# Tuning a nanobody against a helix-turn-helix regulator

The target is a helix-turn-helix transcriptional regulator from Actinomycetes, possibly one domain of a larger protein. The binding site combines its N-terminus, a helix end and adjoining loop, nearby strands and the proline-rich C-terminal tail.

Target sequence: MRLSQTETWLPQPDLARVDVGTVLQALSDPVRLRIVRLLDATGEGSCTTLDVPVKHSTVSHHLRTLRESGVLATRLVGNTRLSRLRKDELERRFPGLLTSVLAATPPVATPEPA

Starting nanobody sequence: QVQLVESGGGLVQAGDSLRLSCAASGRTDSLLAFAWFRQAPGKEREFVAAIFWYADRSYYADSVRGRFTISKDNAKNTVNLRMNSLKSEDTAIYYCAASTLVTLRKISKPEEYDYWGQGTQVTVSS

Folding the sequences together gives this model.
Amino acid sequence: MRLSQTETWLPQPDLARVDVGTVLQALSDPVRLRIVRLLDATGEGSCTTLDVPVKHSTVSHHLRTLRESGVLATRLVGNTRLSRLRKDELERRFPGLLTSVLAATPPVATPEPA
Amino acid sequence: QVQLVESGGGLVQAGDSLRLSCAASGRTDSLLAFAWFRQAPGKEREFVAAIFWYADRSYYADSVRGRFTISKDNAKNTVNLRMNSLKSEDTAIYYCAASTLVTLRKISKPEEYDYWGQGTQVTVSS
């Protein structure tokens, strides 16, 4: 969707200064892997739209961990935080890393039948 | 406040193509997903296709897969449905819908969509 107002982005690290081990550690948690898979599928998401089996406060903590490791970026729209993967930046910094991790994870649930 | 306006419906013959458009206006910056639903007389509203705006991922009902294509136009804030190889069973009112809240699992569920257009009629004669 084309943005219709000025965005505020939460702080995130410069990926040039992030070790691969930091990214791998952020991706090592099963809930965080599922969050990353969901964001890959939906493009953006919030703690209310990411269908994971933990409470919203735990999702918010996981999203912060992923942001601080350089895996995702978060923008503020009013009171809502929308997160997206830093896919192109991660690919430039760590070629093949995110793609390989996603290929090795179980698929997210398919949409329910219509 | 979000407004959705469909256009492009009409009367066509079986085998023809049509393109529907849905223009979104208002506070659109937090919309995550758009979908097309349709409703034929005497039937329940039926999922047709959906797209997550910030992903290049589209989902289709089995009845339209391979014939219909959902797409977006970032510059115009529109979602389009190209309908090829139309059949009489495609006759319906087509509704555009949008959501700030829908999950991947529920992408096909009409109750998950916050905003709805007024619909545009598509009639396919044999």

All structures and outcomes are computed rather than measured, with each effect judged by comparing predicted interfaces. Each trial edits the best design so far, called the template. Numbering is sequential along each chain and follows no antibody scheme.

## Trial 1: L31F/Y54M/T103V

Binder Y54, in CDR2, lies against target G43, E44 and R84 and hydrogen-bonds to R75 and the M1 backbone. Binder T103 meets target T49, while binder L31 has no steady partner. With L31F/Y54M/T103V, the predicted outcome for binding is a steep decline, and the template stays. No reliable pose emerges; losing the tyrosine's hydrogen bonds may contribute, but the edits cannot be separated.

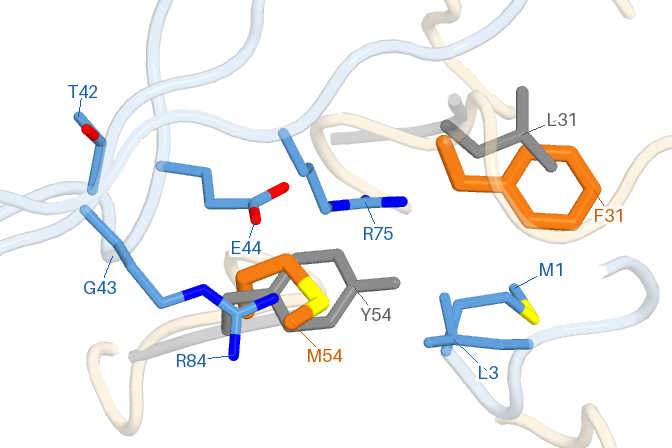
Y54M and L31F are overlaid on the template's pose near target M1, E44 and R75, with old side chains gray, new ones orange and target residues blue. Only one of the repeated predictions is pictured each time, with dashes for its possible hydrogen bonds; the text counts only contacts that most of the models share.

## Trial 2: L101S

Binder L101, in CDR3, grazes target T48 and T49. When L101S is tried, modelled binding rises, and the edit joins the template. Serine only brushes T49, and binder R57 loses its salt bridge to target D40, so the contacts do not explain the gain.

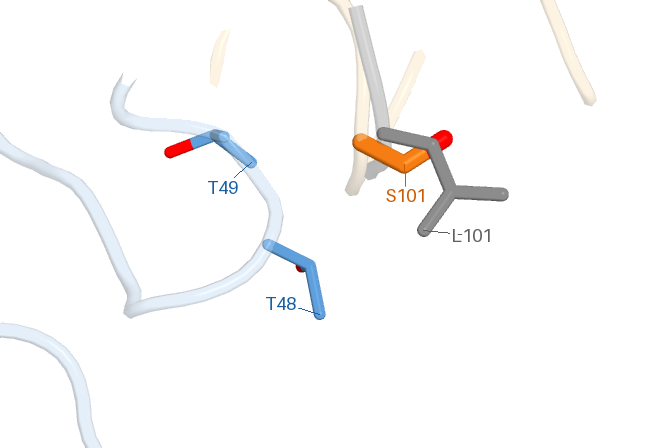
L101S is shown beside target T48 and T49.

## Trial 3: A55G

Binder A55, in CDR2, rests on target T42. If A55G is applied, binding is expected to stay about flat, so alanine remains. Glycine only skims target T42 and G43, suggesting that the methyl group contributes little.

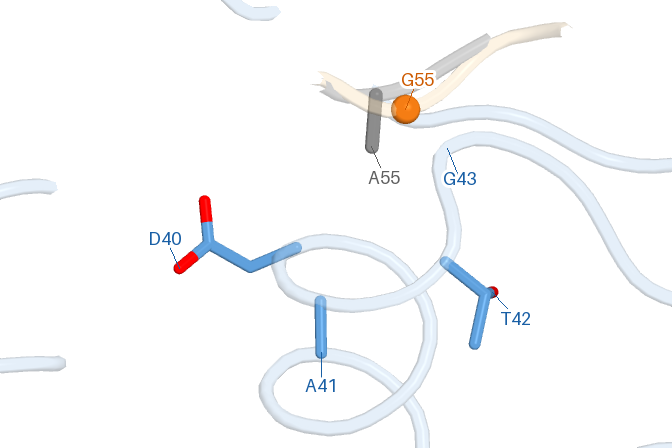
A55G is shown with target D40 through G43.

## Trial 4: R27I

Binder R27, in CDR1, scarcely reaches target R2. R27I is predicted to be roughly neutral for binding and is set aside. Isoleucine finds no steady partner, so neither side chain seems important in this template.

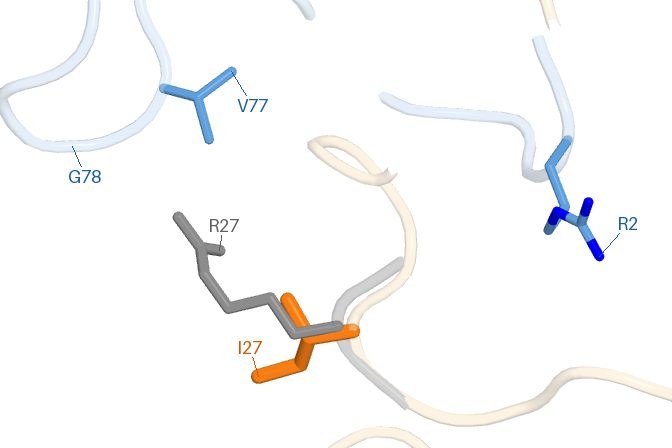
R27I is shown near target R2, V77 and G78.

## Trial 5: F52H/A55L

Binder F52 and A55 both sit against target T42. With F52H/A55L engineered in, the target is predicted to find the nanobody a far looser partner, and both edits are dropped. The variant cannot be placed with confidence. A more polar ring or a crowding leucine could each disturb the fit around T42.

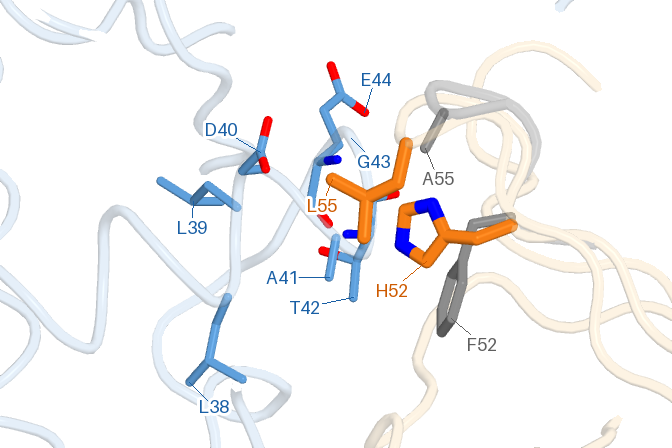
F52H and A55L are overlaid on the template's pose near target L38 through E44.

## Trial 6: R105H

Binder R105, in CDR3, forms a salt bridge with target D51 and lies along E112, sharing a backbone hydrogen bond with it. The change to R105H brings a decline in predicted binding, so arginine stays. Histidine keeps the E112 contacts and hydrogen-bonds to D51, but this shorter, mostly neutral side chain probably cannot replace the charge pair.

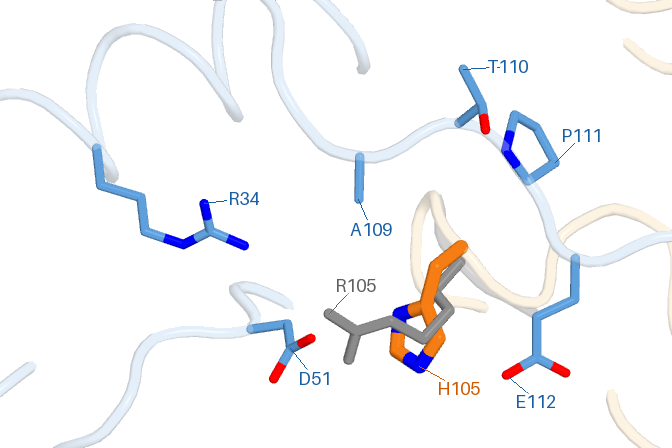
R105H is shown with target R34, D51 and E112.

## Trial 7: S101R/T103D

Binder S101 grazes target T49, and binder T103 presses against it. When S101R/T103D is tried, computed binding drops sharply, and the template is kept. Arginine still only grazes T49, while aspartate lands near target D51. Repulsion between the carboxylates is a plausible cause, though neither edit is tested alone.

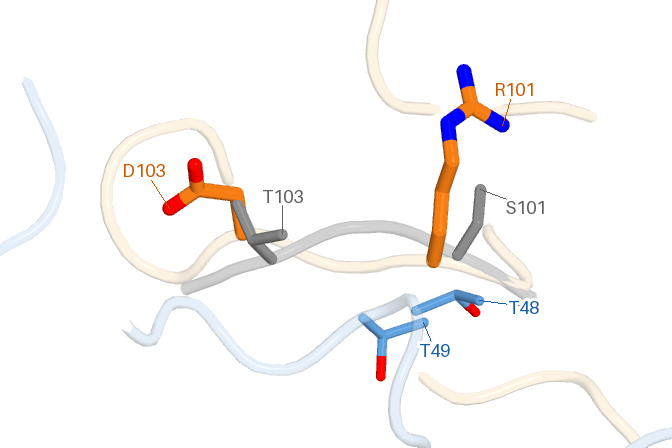
S101R and T103D are shown beside target T48 and T49.

## Trial 8: F52S/R57L

Binder F52 covers target T42, and binder R57 lightly touches target A41. If F52S/R57L is applied, binding is expected to go far down, so the pair is discarded. No dependable pose results. Removing the aromatic ring may leave a gap over T42, although the leucine could share the blame.

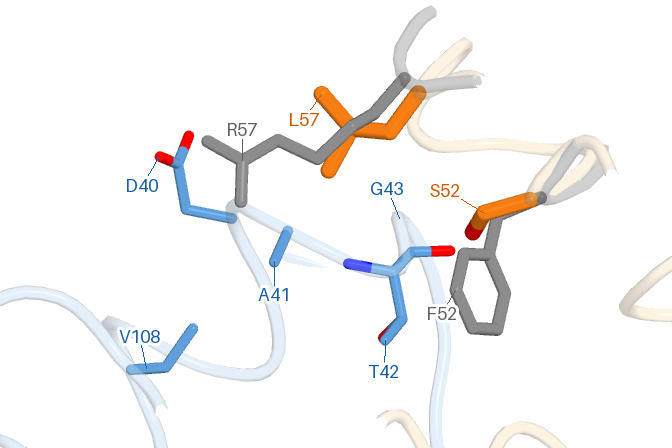
F52S and R57L are overlaid on the template's pose near target D40, A41 and T42.

## Trial 9: L32I/R57K/I107Y

Binder L32 contacts target E44 and T49, binder R57 brushes target A41, and binder I107 leans on target P111. L32I/R57K/I107Y greatly hinders modelled binding and is not kept. The pose becomes uncertain. Altered branching at position 32 or added bulk at 107 might spoil the packing, but no single cause is established.

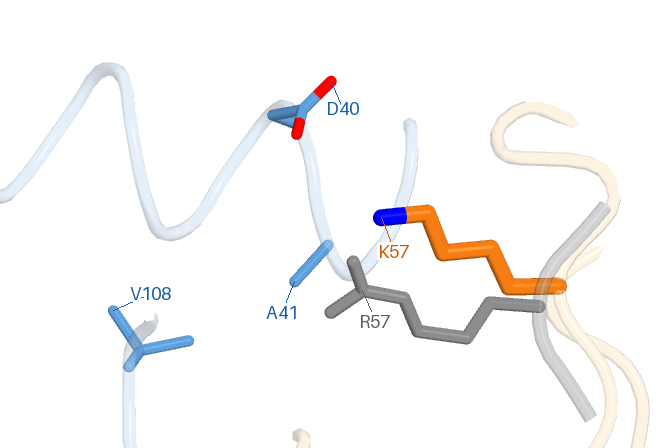
R57K is shown near target D40, A41 and V108.

## Trial 10: K106D

Binder K106, in CDR3, lies against target E112 and forms a salt bridge with it. K106D makes the nanobody a much looser predicted partner, so lysine stays. Aspartate has no steady contact, binder R105 loses its hold on target E112, and binder F47 leaves target A114. Reversing the charge probably pushes the acidic tail away.

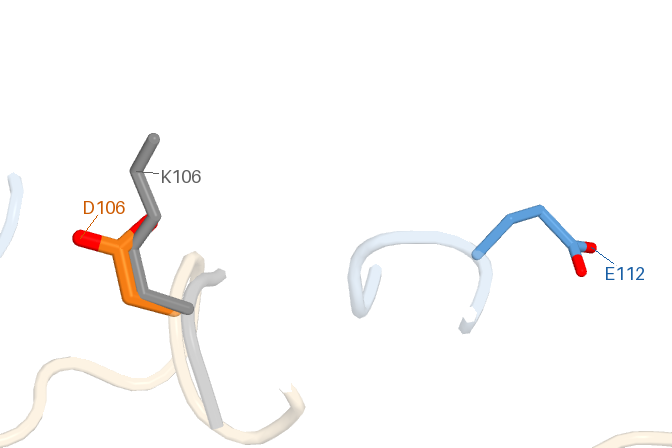
K106D is shown with target E112.

## Trial 11: L32K/W53K/R105S

Binder L32 meets target E44 and T49, binder W53 meets target M1, and binder R105 engages target D51 and E112. For L32K/W53K/R105S, the computed outcome is a large decline in binding, and the template stands. No trustworthy pose is found, perhaps because two hydrophobic residues become charged just as a salt bridge is removed.

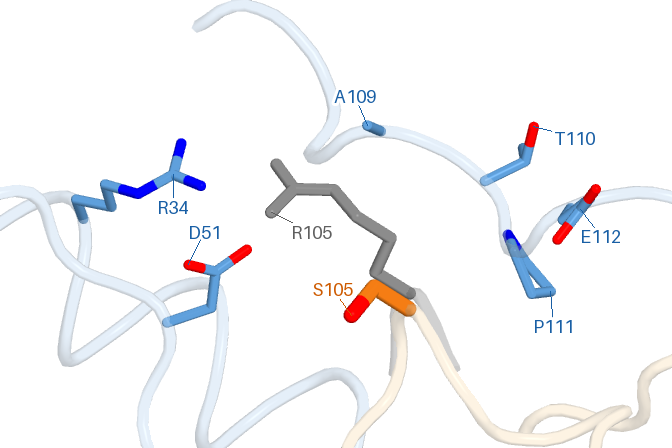
R105S is shown with target R34, D51 and E112.

## Trial 12: D29N/Y54R

The backbone of binder D29 hydrogen-bonds to target R75. Binder Y54 also bonds to R75 and rests on target G43, E44 and R84. When D29N/Y54R is tried, predicted binding rises, and both edits enter the template.

Asparagine preserves the backbone bond, while arginine keeps the packing and adds a salt bridge to target E44. That pairing may outweigh its closeness to positive target R75 and R84, but the credit cannot be divided between the edits.

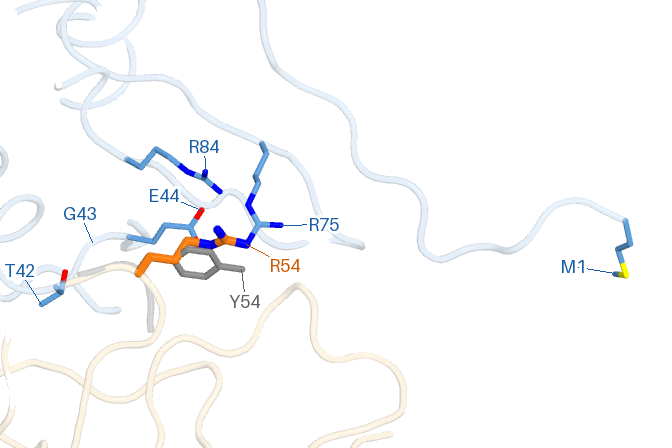
Y54R is shown among target G43, E44, R75 and R84.

## Trial 13: A55G

In the updated template, binder A55 still rests on target T42. If A55G is applied here, computed binding stays essentially level, and the edit is left out. Glycine makes only glancing contact with target A41, T42 and G43, again suggesting a dispensable methyl group.

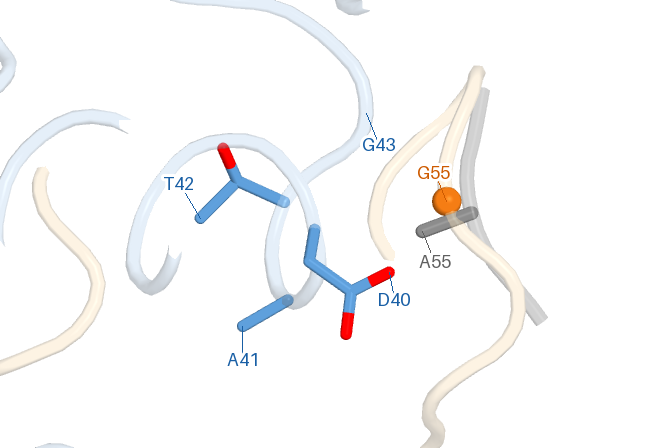
A55G is shown beside target A41, T42 and G43.

## Trial 14: R57W

Binder R57 now forms a salt bridge with target D40 and lies against A41. R57W is about neutral for predicted binding and is not adopted. Tryptophan spans target A41 and P111, and binder L104 gains contact with target T42. The added packing may offset the lost charge pair.

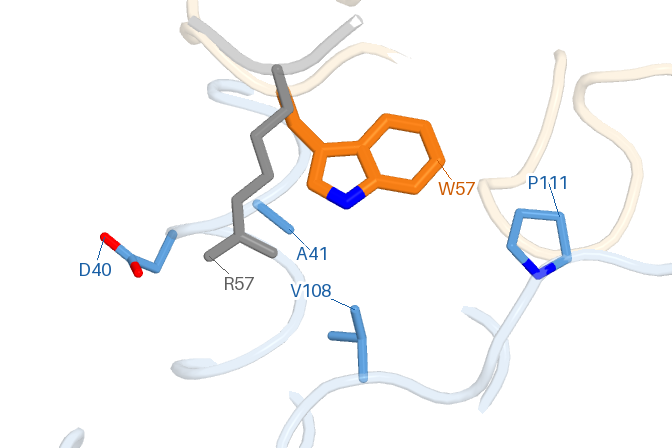
R57W is shown with target D40, A41, V108 and P111.

## Trial 15: F52I/R54F/R105K

Binder F52 sits on target T42, binder R54 pairs with target E44, and binder R105 pairs with target D51 and E112. With F52I/R54F/R105K built in, the target is expected to find a far looser partner, so the template is retained. The complex has no well-defined pose. Phenylalanine cannot form the E44 salt bridge, but the lost ring at 52 or the shorter reach at 105 may also matter.

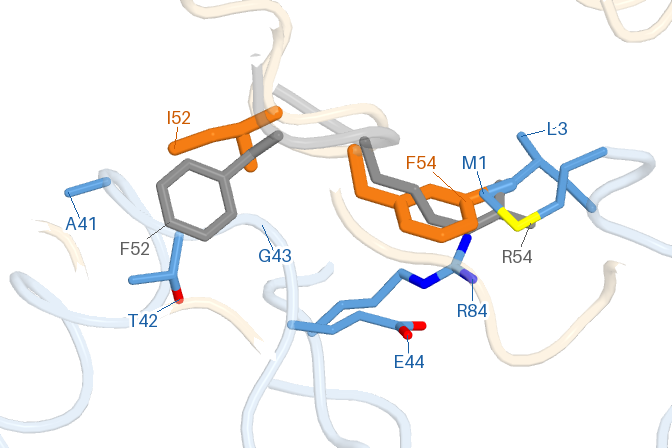
F52I and R54F are shown near target T42, E44 and R84.

## Trial 16: R27I/A55S/R57W

Binder R27 skims target S4 and Q5, binder A55 rests on target T42, and binder R57 engages target D40 and A41. With R27I/A55S/R57W, the predicted outcome for binding is an improvement, and all three edits are kept.

Isoleucine settles against target S4 and Q5, and tryptophan spans A41 and P111. Serine retains the T42 contact and hydrogen-bonds to the A41 backbone. This bond is an attractive explanation, since the other edits were each about neutral alone. However, A55S is never isolated, and R27I was tested on an earlier template, so the combination may be responsible.

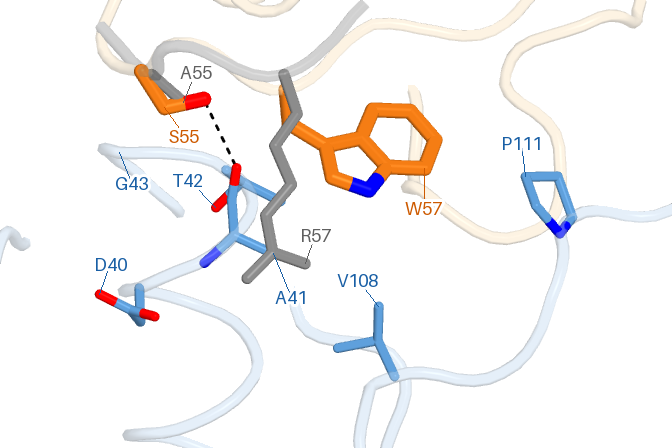
A55S and R57W are shown with target A41, T42 and P111.

## What this target wants from a binder

The best design carries R27I/D29N/Y54R/A55S/R57W/L101S. It is predicted to bind far better than the starting nanobody, with a confidently modelled interface.

Final sequence: QVQLVESGGGLVQAGDSLRLSCAASGITNSLLAFAWFRQAPGKEREFVAAIFWRSDWSYYADSVRGRFTISKDNAKNTVNLRMNSLKSEDTAIYYCAASTSVTLRKISKPEEYDYWGQGTQVTVSS

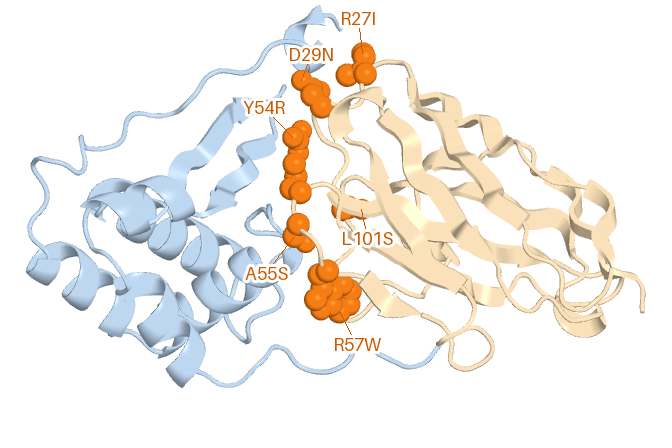
The final complex is shown with the target pale blue, the binder pale orange and side chains that differ from the start as orange spheres.

Around target A41 through E44, the predictions favor a CDR2 with aromatic F52, positive R54 and a small residue at 55, serine in the best design. Binder position 57 accepts arginine or tryptophan. In CDR1, I27 and N29 meet target S4 and Q5, while hydrophobic L32 covers target E44 and T49. The preferences at 29, 32, 52 and 54 rest on combined edits and are less certain.

In CDR3, the predictions favor positive charge facing target D51 and E112. Binder R105 pairs with both, and K106 is preferred to aspartate even though it lacks a steady contact in the final model. Hydrophobic binder L104 and I107 join CDR2's Y59 around target P111, binder T103 rests on target T49, and serine outperforms leucine at binder position 101.

The predictions argue against aspartate at binder position 106 and histidine at 105. More tentatively, they discourage an acid at 103, bulk at 55 and replacement of L32 or F52.